Biochemist: The target is the phosphatidylglycerol/phosphatidylinositol transfer protein-like protein from Branchiostoma.

Target sequence: MATCQTRLSHLVVMLSVVTMVMTAPQGKLSLEAVLSFAANNTFTWQNCGDPVTQSFNATMEPNPPVRGQNFQVGITFVPDADLTSGKVDVDFWHNYRPSFAIPYPICKKGITEEHCPMKKGVPETIKSRPQVFPMHIEPGHYNATATLVNQAGHQMLCLTMEGDLK

Starting minibinder: MIDKYDDVFDVYNDDGDKLATIKIKKDDGHYMVRIDNINEDLLDEDDFDRIIELALYLLKKYNQ

A model of the two together, with the target as the first chain:
Amino acid sequence: MATCQTRLSHLVVMLSVVTMVMTAPQGKLSLEAVLSFAANNTFTWQNCGDPVTQSFNATMEPNPPVRGQNFQVGITFVPDADLTSGKVDVDFWHNYRPSFAIPYPICKKGITEEHCPMKKGVPETIKSRPQVFPMHIEPGHYNATATLVNQAGHQMLCLTMEGDLK
Amino acid sequence: MIDKYDDVFDVYNDDGDKLATIKIKKDDGHYMVRIDNINEDLLDEDDFDRIIELALYLLKKYNQ
């Protein structure tokens, strides 16, 4: 039904931004290094939160996603605070200009309920179902920042992503 | 407050409740779009998808 589709679509979009971390050595790279990576057409990401208390493992397969084909994202982390409701604030830049900003509610009825509530110190793994990567996303350079914030306004995760989309 | 947006669109559900606001501003020669003021108590996933689709449509139209 539409609710199931929508729930997974939102999770996949959020996880796409959040799951760009598994290339940690590339994740430490400067903007100049990111420009050289554009020739390889690989998305990279970094932890922009506390490196000790807000670390995470993330995956995206394939990387980069292929238009019209399935891709899957996942994230594993240990919450540093309880999460009973909250949001993921996502900001996108396209070709180095602000493009799109969206707050994704989470732990809301019908949205990401399956993993909620999350307890401080209890490992969580969230994986998307395979999802078709859209055909009509504009090509170009993309930057994104995703920040998970709980009901108390506490930042629990922060991720930045960079890559080129053909 | 005093944010400089070129256009602001309120989005309503079929019952007339405001679900969200879509804000558009020109920044350094092109437009950016922000979804704001989400009504989390009323939001369902279908309505959220439609809001996202509308915001992406506006992003494209304004930057034509």

Structural biologist: All structures and binding outcomes here are computed, and none has been checked by experiment.

Biochemist: Do the binder substitutions M32Y, I35Y, D46L and F48M together cost us any binding?

Structural biologist: Yes, the predicted loss is large. The binder shifts. Y35 keeps its backbone hydrogen bond to target A101 but loses I35's packing against target F100, I102 and P103. M48 holds target Y104 but lets go of I102 and P105. Thinner hydrophobic contact is a plausible cause, though no single substitution can be blamed.

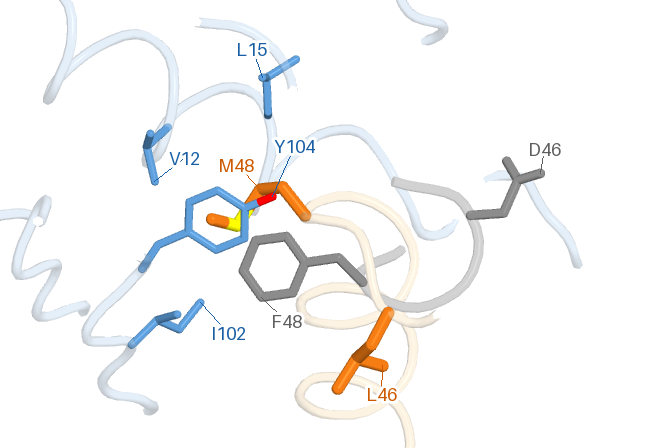
F48M and D46L near target V12, L15, I102 and Y104, with the old binder overlaid on the new pose; old side chains are gray, new ones orange and target residues blue. Throughout, dashed lines are the polar contacts of just the one model drawn; some don't hold up in repeat predictions, and the text doesn't count them.

Biochemist: What is your verdict on I51V: help, hindrance or neither?

Structural biologist: Neither, by prediction. Neither side chain at this helix position steadily touches the target. The starting design remains the running best.

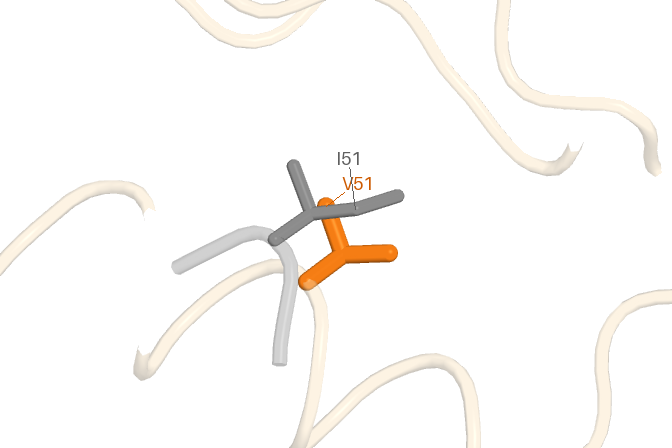
I51V, with no target residue close enough to draw.

Biochemist: Does the variant with D27E, E40A, F48L and A55I bind more tightly than the running best?

Structural biologist: No, less tightly in the model. L48 trades target I102 for I111, while the other substituted positions keep their partners. Binder V33, R34 and L43 lose packing against target F100, A101 and I111, respectively. I can't assign those losses to one substitution.

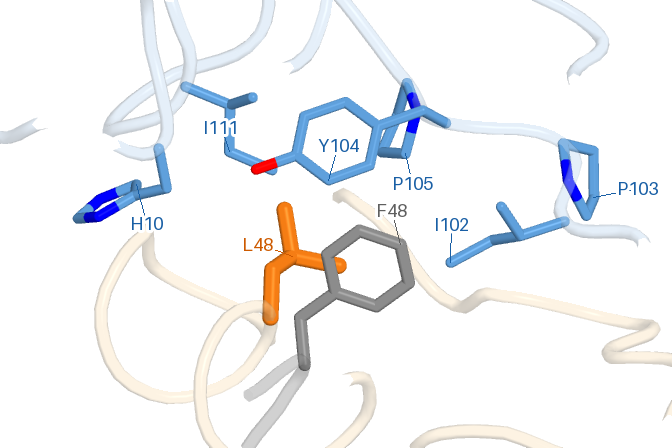
F48L near target I102, Y104, P105 and I111.

Biochemist: Is there a cost to M32I?

Structural biologist: Yes, predicted binding falls. In the binder's third strand, M32 lies against target P98 and S99, whereas isoleucine reaches only P98. Its branching near the backbone may fit poorly here.

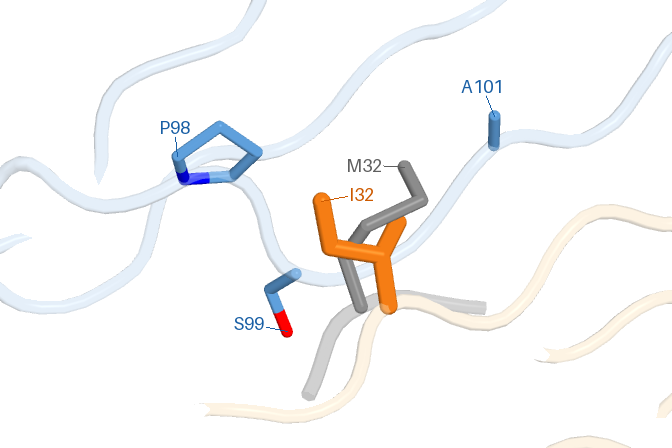
M32I beside target P98, S99 and A101.

Biochemist: How do you judge V33N, D41E, F48S and A55P together?

Structural biologist: A major hindrance, as computed. N33 preserves the backbone pairing with target S99 and A101. S48 hydrogen-bonds to target Y104 but gives up the ring's contact with I102 and P105. Proline may also strain the binder's helix, so there are several suspects.

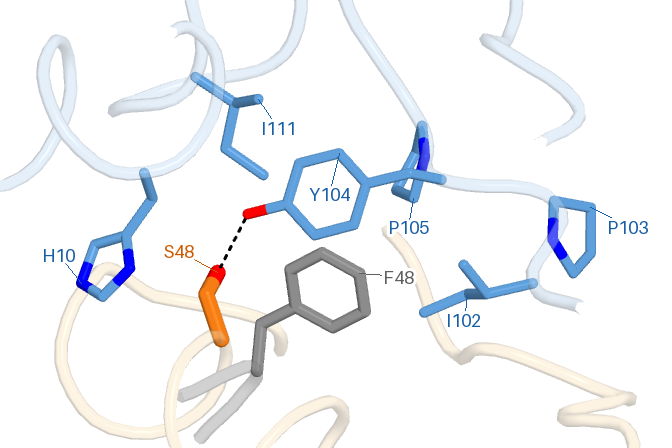
F48S near target I102, Y104 and P105.

Biochemist: Does R34D bind more tightly?

Structural biologist: No, it is predicted to bind far less tightly. R34, on the third strand, forms a salt bridge with target D91 and rests against A101. Aspartate loses the bridge and only grazes A101. Placing a negative charge near D91 probably adds repulsion.

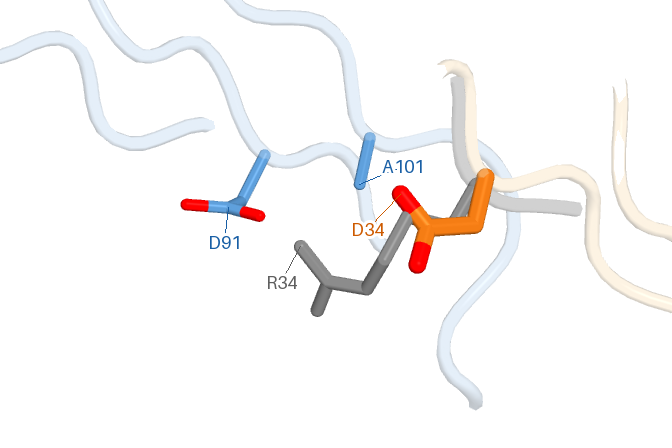
R34D with target D91 and A101.

Biochemist: Do we lose anything with L59V?

Structural biologist: Yes, a great deal of predicted binding. Both side chains at this helix position only brush target S99 and F100, so direct contacts don't explain it. The binder shifts, and its L43 leaves target I111. Leucine may support the helix better than valine does.

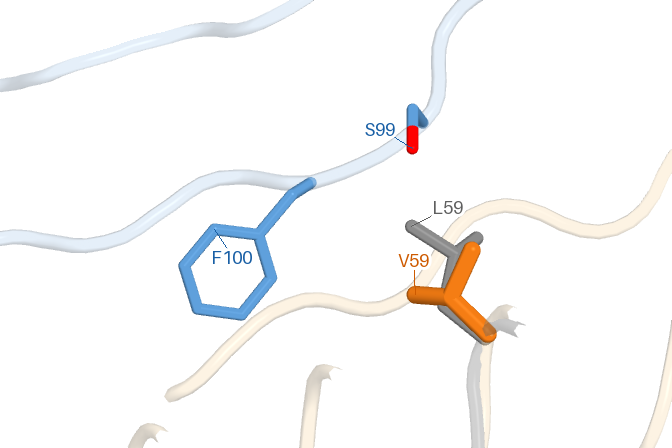
L59V near target S99 and F100, with the old binder overlaid on the new pose.

Biochemist: Are D28L, E40D, I52E and A55P a help or a hindrance?

Structural biologist: A severe hindrance in the prediction, which finds no reliable docking arrangement. In the running best, I52 lies against target I102 and Y104, and A55 against F100. A charge and a proline on that hydrophobic helix face could both hurt, but neither is isolated.

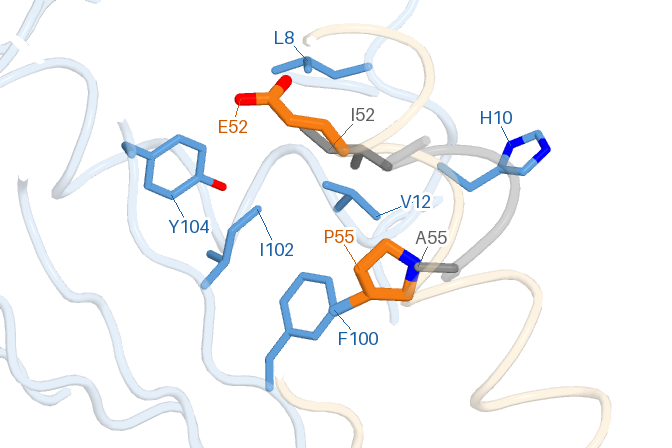
I52E and A55P near target F100, I102 and Y104.

Biochemist: Does combining D27H, E40D, E45S and D49Q tighten binding?

Structural biologist: No, modelled binding is about as tight. H27 settles against target P98, and D40 swaps side-chain packing for a backbone hydrogen bond with target K108. Q49 loses D49's hydrogen bond to target T6. These changes may offset one another or matter little.

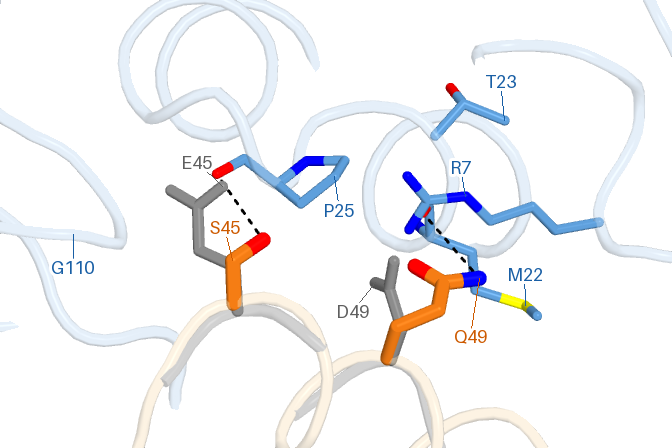
D49Q and E45S near target R7, M22, T23, P25 and G110, with the old binder overlaid on the new pose.

Biochemist: Does D49E alone cost anything?

Structural biologist: No, predicted binding holds. This helix position again loses target T6, and the binder shifts, suggesting that the hydrogen bond is dispensable. We still keep the starting design.

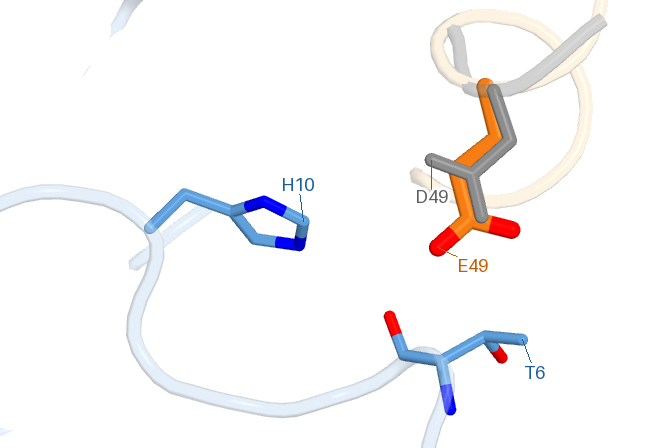
D49E near target T6 and H10.

Biochemist: What about V33F, I35T, D41R and D46W?

Structural biologist: A large computed setback, with no trustworthy placement of the binder. V33 and I35 normally pair with the target's strand and cover its F100. Crowding at one position and lost hydrophobic surface at the other could disrupt that, though the causes can't be separated.

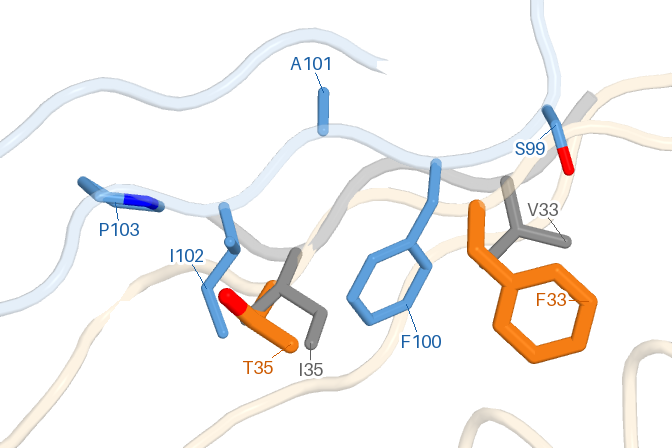
I35T and V33F along target S99 through P103.

Biochemist: Does F48L alone bind more tightly than the running best?

Structural biologist: Yes, more tightly by prediction, and it becomes the running best. Leucine keeps target Y104 and P105 and exchanges I102 for I111. Binder I38 picks up I102, and binder D44 meets target G110. The smaller hydrophobic side chain seems to let its neighbors settle in. The earlier combination containing F48L apparently masked this benefit.

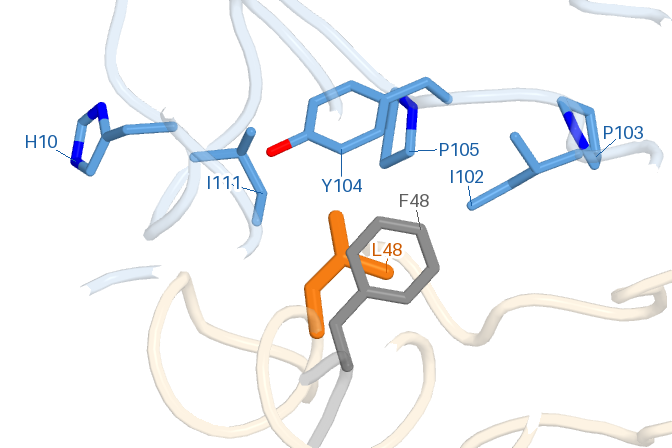
F48L among target I102, Y104, P105 and I111.

Biochemist: Is there a penalty for adding M32S?

Structural biologist: No, computed binding holds, so the running best stands. Binder D44 leaves target G110, but serine touches both target P98 and S99, as methionine does and isoleucine doesn't. Shape seems more important here than size.

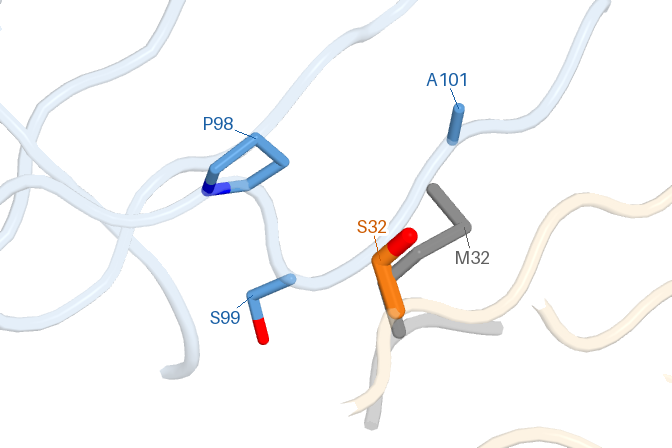
M32S beside target P98, S99 and A101.

Biochemist: Your verdict on M32T, L43T, I52Y and E53Q?

Structural biologist: A strong hindrance in the model, which cannot place the binder with confidence. L43 ordinarily covers target I111, and I52 fits against target I102 and Y104. Threonine's polarity or tyrosine's bulk might spoil those fits, and T32 is branched like isoleucine. The culprit is uncertain.

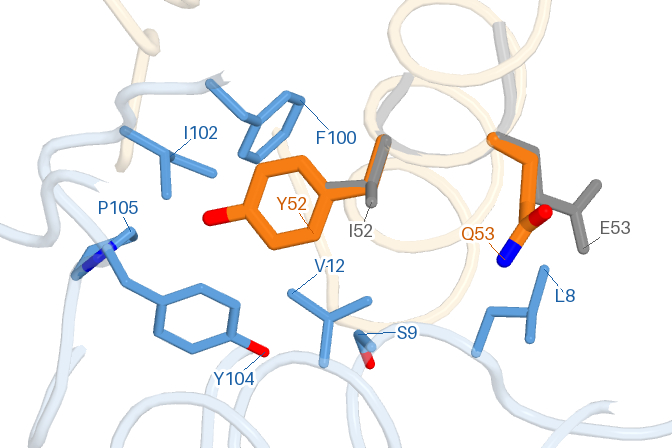
I52Y and E53Q near target F100, I102 and Y104, with the variant overlaid on the earlier design's pose.

Biochemist: Is binding tighter with H30F?

Structural biologist: No, it is expected to be about the same, and we keep histidine. Phenylalanine on this strand loses the hydrogen bond to target R97 but still lies against it. A ring beside the arginine may be enough.

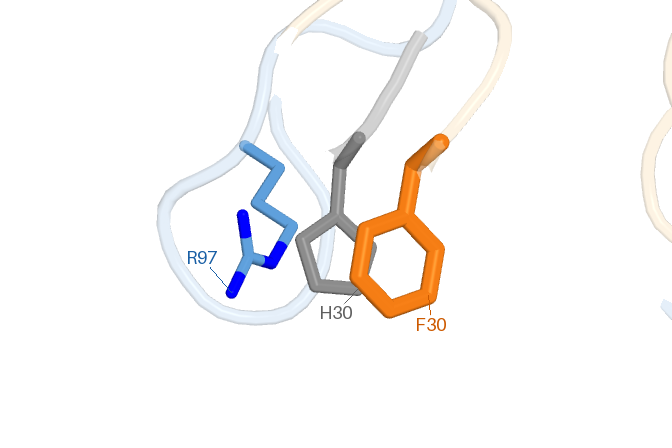
H30F beside target R97.

Biochemist: Does L48E cost us binding?

Structural biologist: Yes, heavily, by prediction. Glutamate gains a hydrogen bond to target Y104 and a salt bridge with K108, but abandons P105 and I111. The binder shifts, its L43 leaves target I111, and its D44 and E45 leave G110. The new polar bonds apparently can't replace hydrophobic packing.

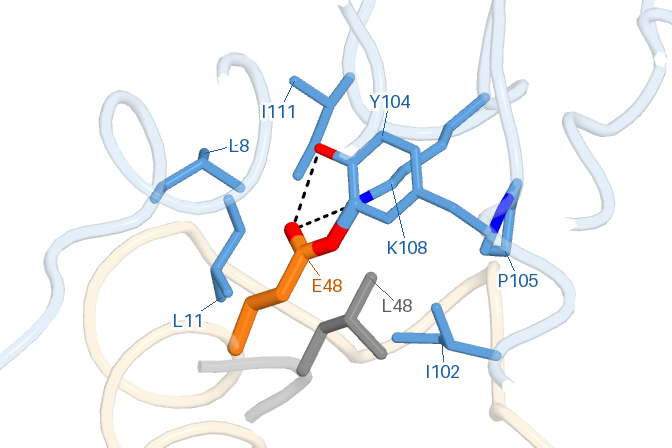
L48E near target Y104, P105, K108 and I111.

Biochemist: Does K60Y help or hinder?

Structural biologist: Neither, in the model. Near the helix's end, neither lysine nor tyrosine makes lasting contact with the target. The running best still carries only F48L.

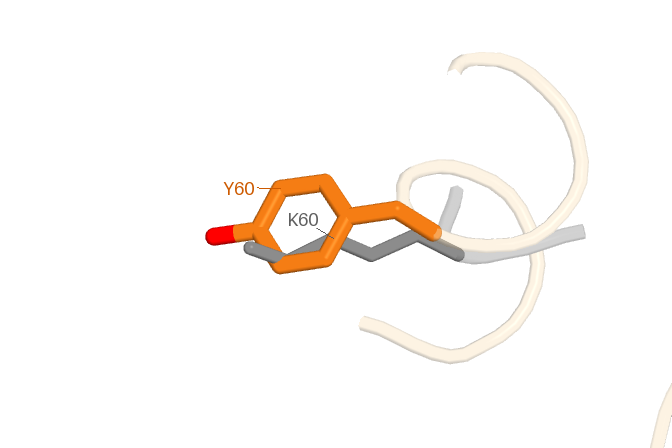
K60Y, with no target residue close enough to draw.

Biochemist: Does the variant with F9Y, M32S, E45Q and K60Y bind more tightly?

Structural biologist: Yes, predicted binding is tighter, making it the running best. Q45 gives up E45's contact with target H10, keeps the backbone bond to G110, and adds hydrogen bonds to Y104 and the backbone of T112. Y60 now reaches target H136, S32 retains methionine's partners, and Y9 has no steady target contact. M32S and K60Y are neutral separately, which makes E45Q a tempting explanation, but no variant isolates it.

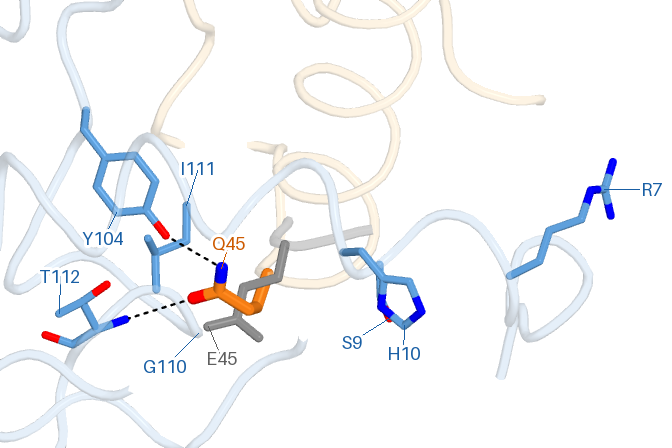
E45Q near target H10, Y104, G110 and T112.

Biochemist: Which design is best overall?

Structural biologist: That one, carrying F9Y, M32S, E45Q, F48L and K60Y. Its predicted interface is confident and improves on the start.

Final sequence: MIDKYDDVYDVYNDDGDKLATIKIKKDDGHYSVRIDNINEDLLDQDDLDRIIELALYLLYKYNQ

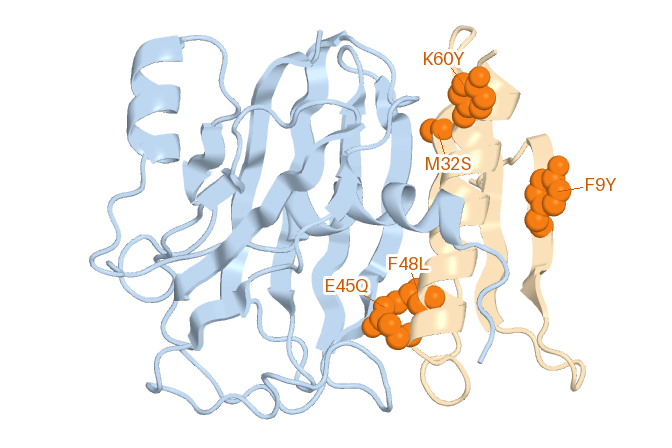
The final complex, with the target pale blue, the binder pale orange and side chains that differ from the start as orange spheres.

Biochemist: So what does this target want from a binder?

Structural biologist: The predictions favor a strand that pairs with target S99 and A101 through binder V33 and I35, with arginine at 34 facing target D91. They favor hydrophobic cover for target F100, I102, Y104, P105 and I111, supplied by those strand residues and binder I38, L43, L48, I52, A55 and L56. Leucine does best among the residues tried at 48, and beats valine at 59.

At the binder's margins, either ring tried works at 30, methionine or serine suits 32, and 49, 51 and 60 tolerate the changes tried. Glutamine at 45 offers hydrogen bonds, though its own contribution is unproven.

The predictions argue against acidic residues at 34 or 48, isoleucine at 32 and valine at 59. Proline at 55 and charged or bulky residues at 52 also look risky, although that evidence comes only from combined substitutions.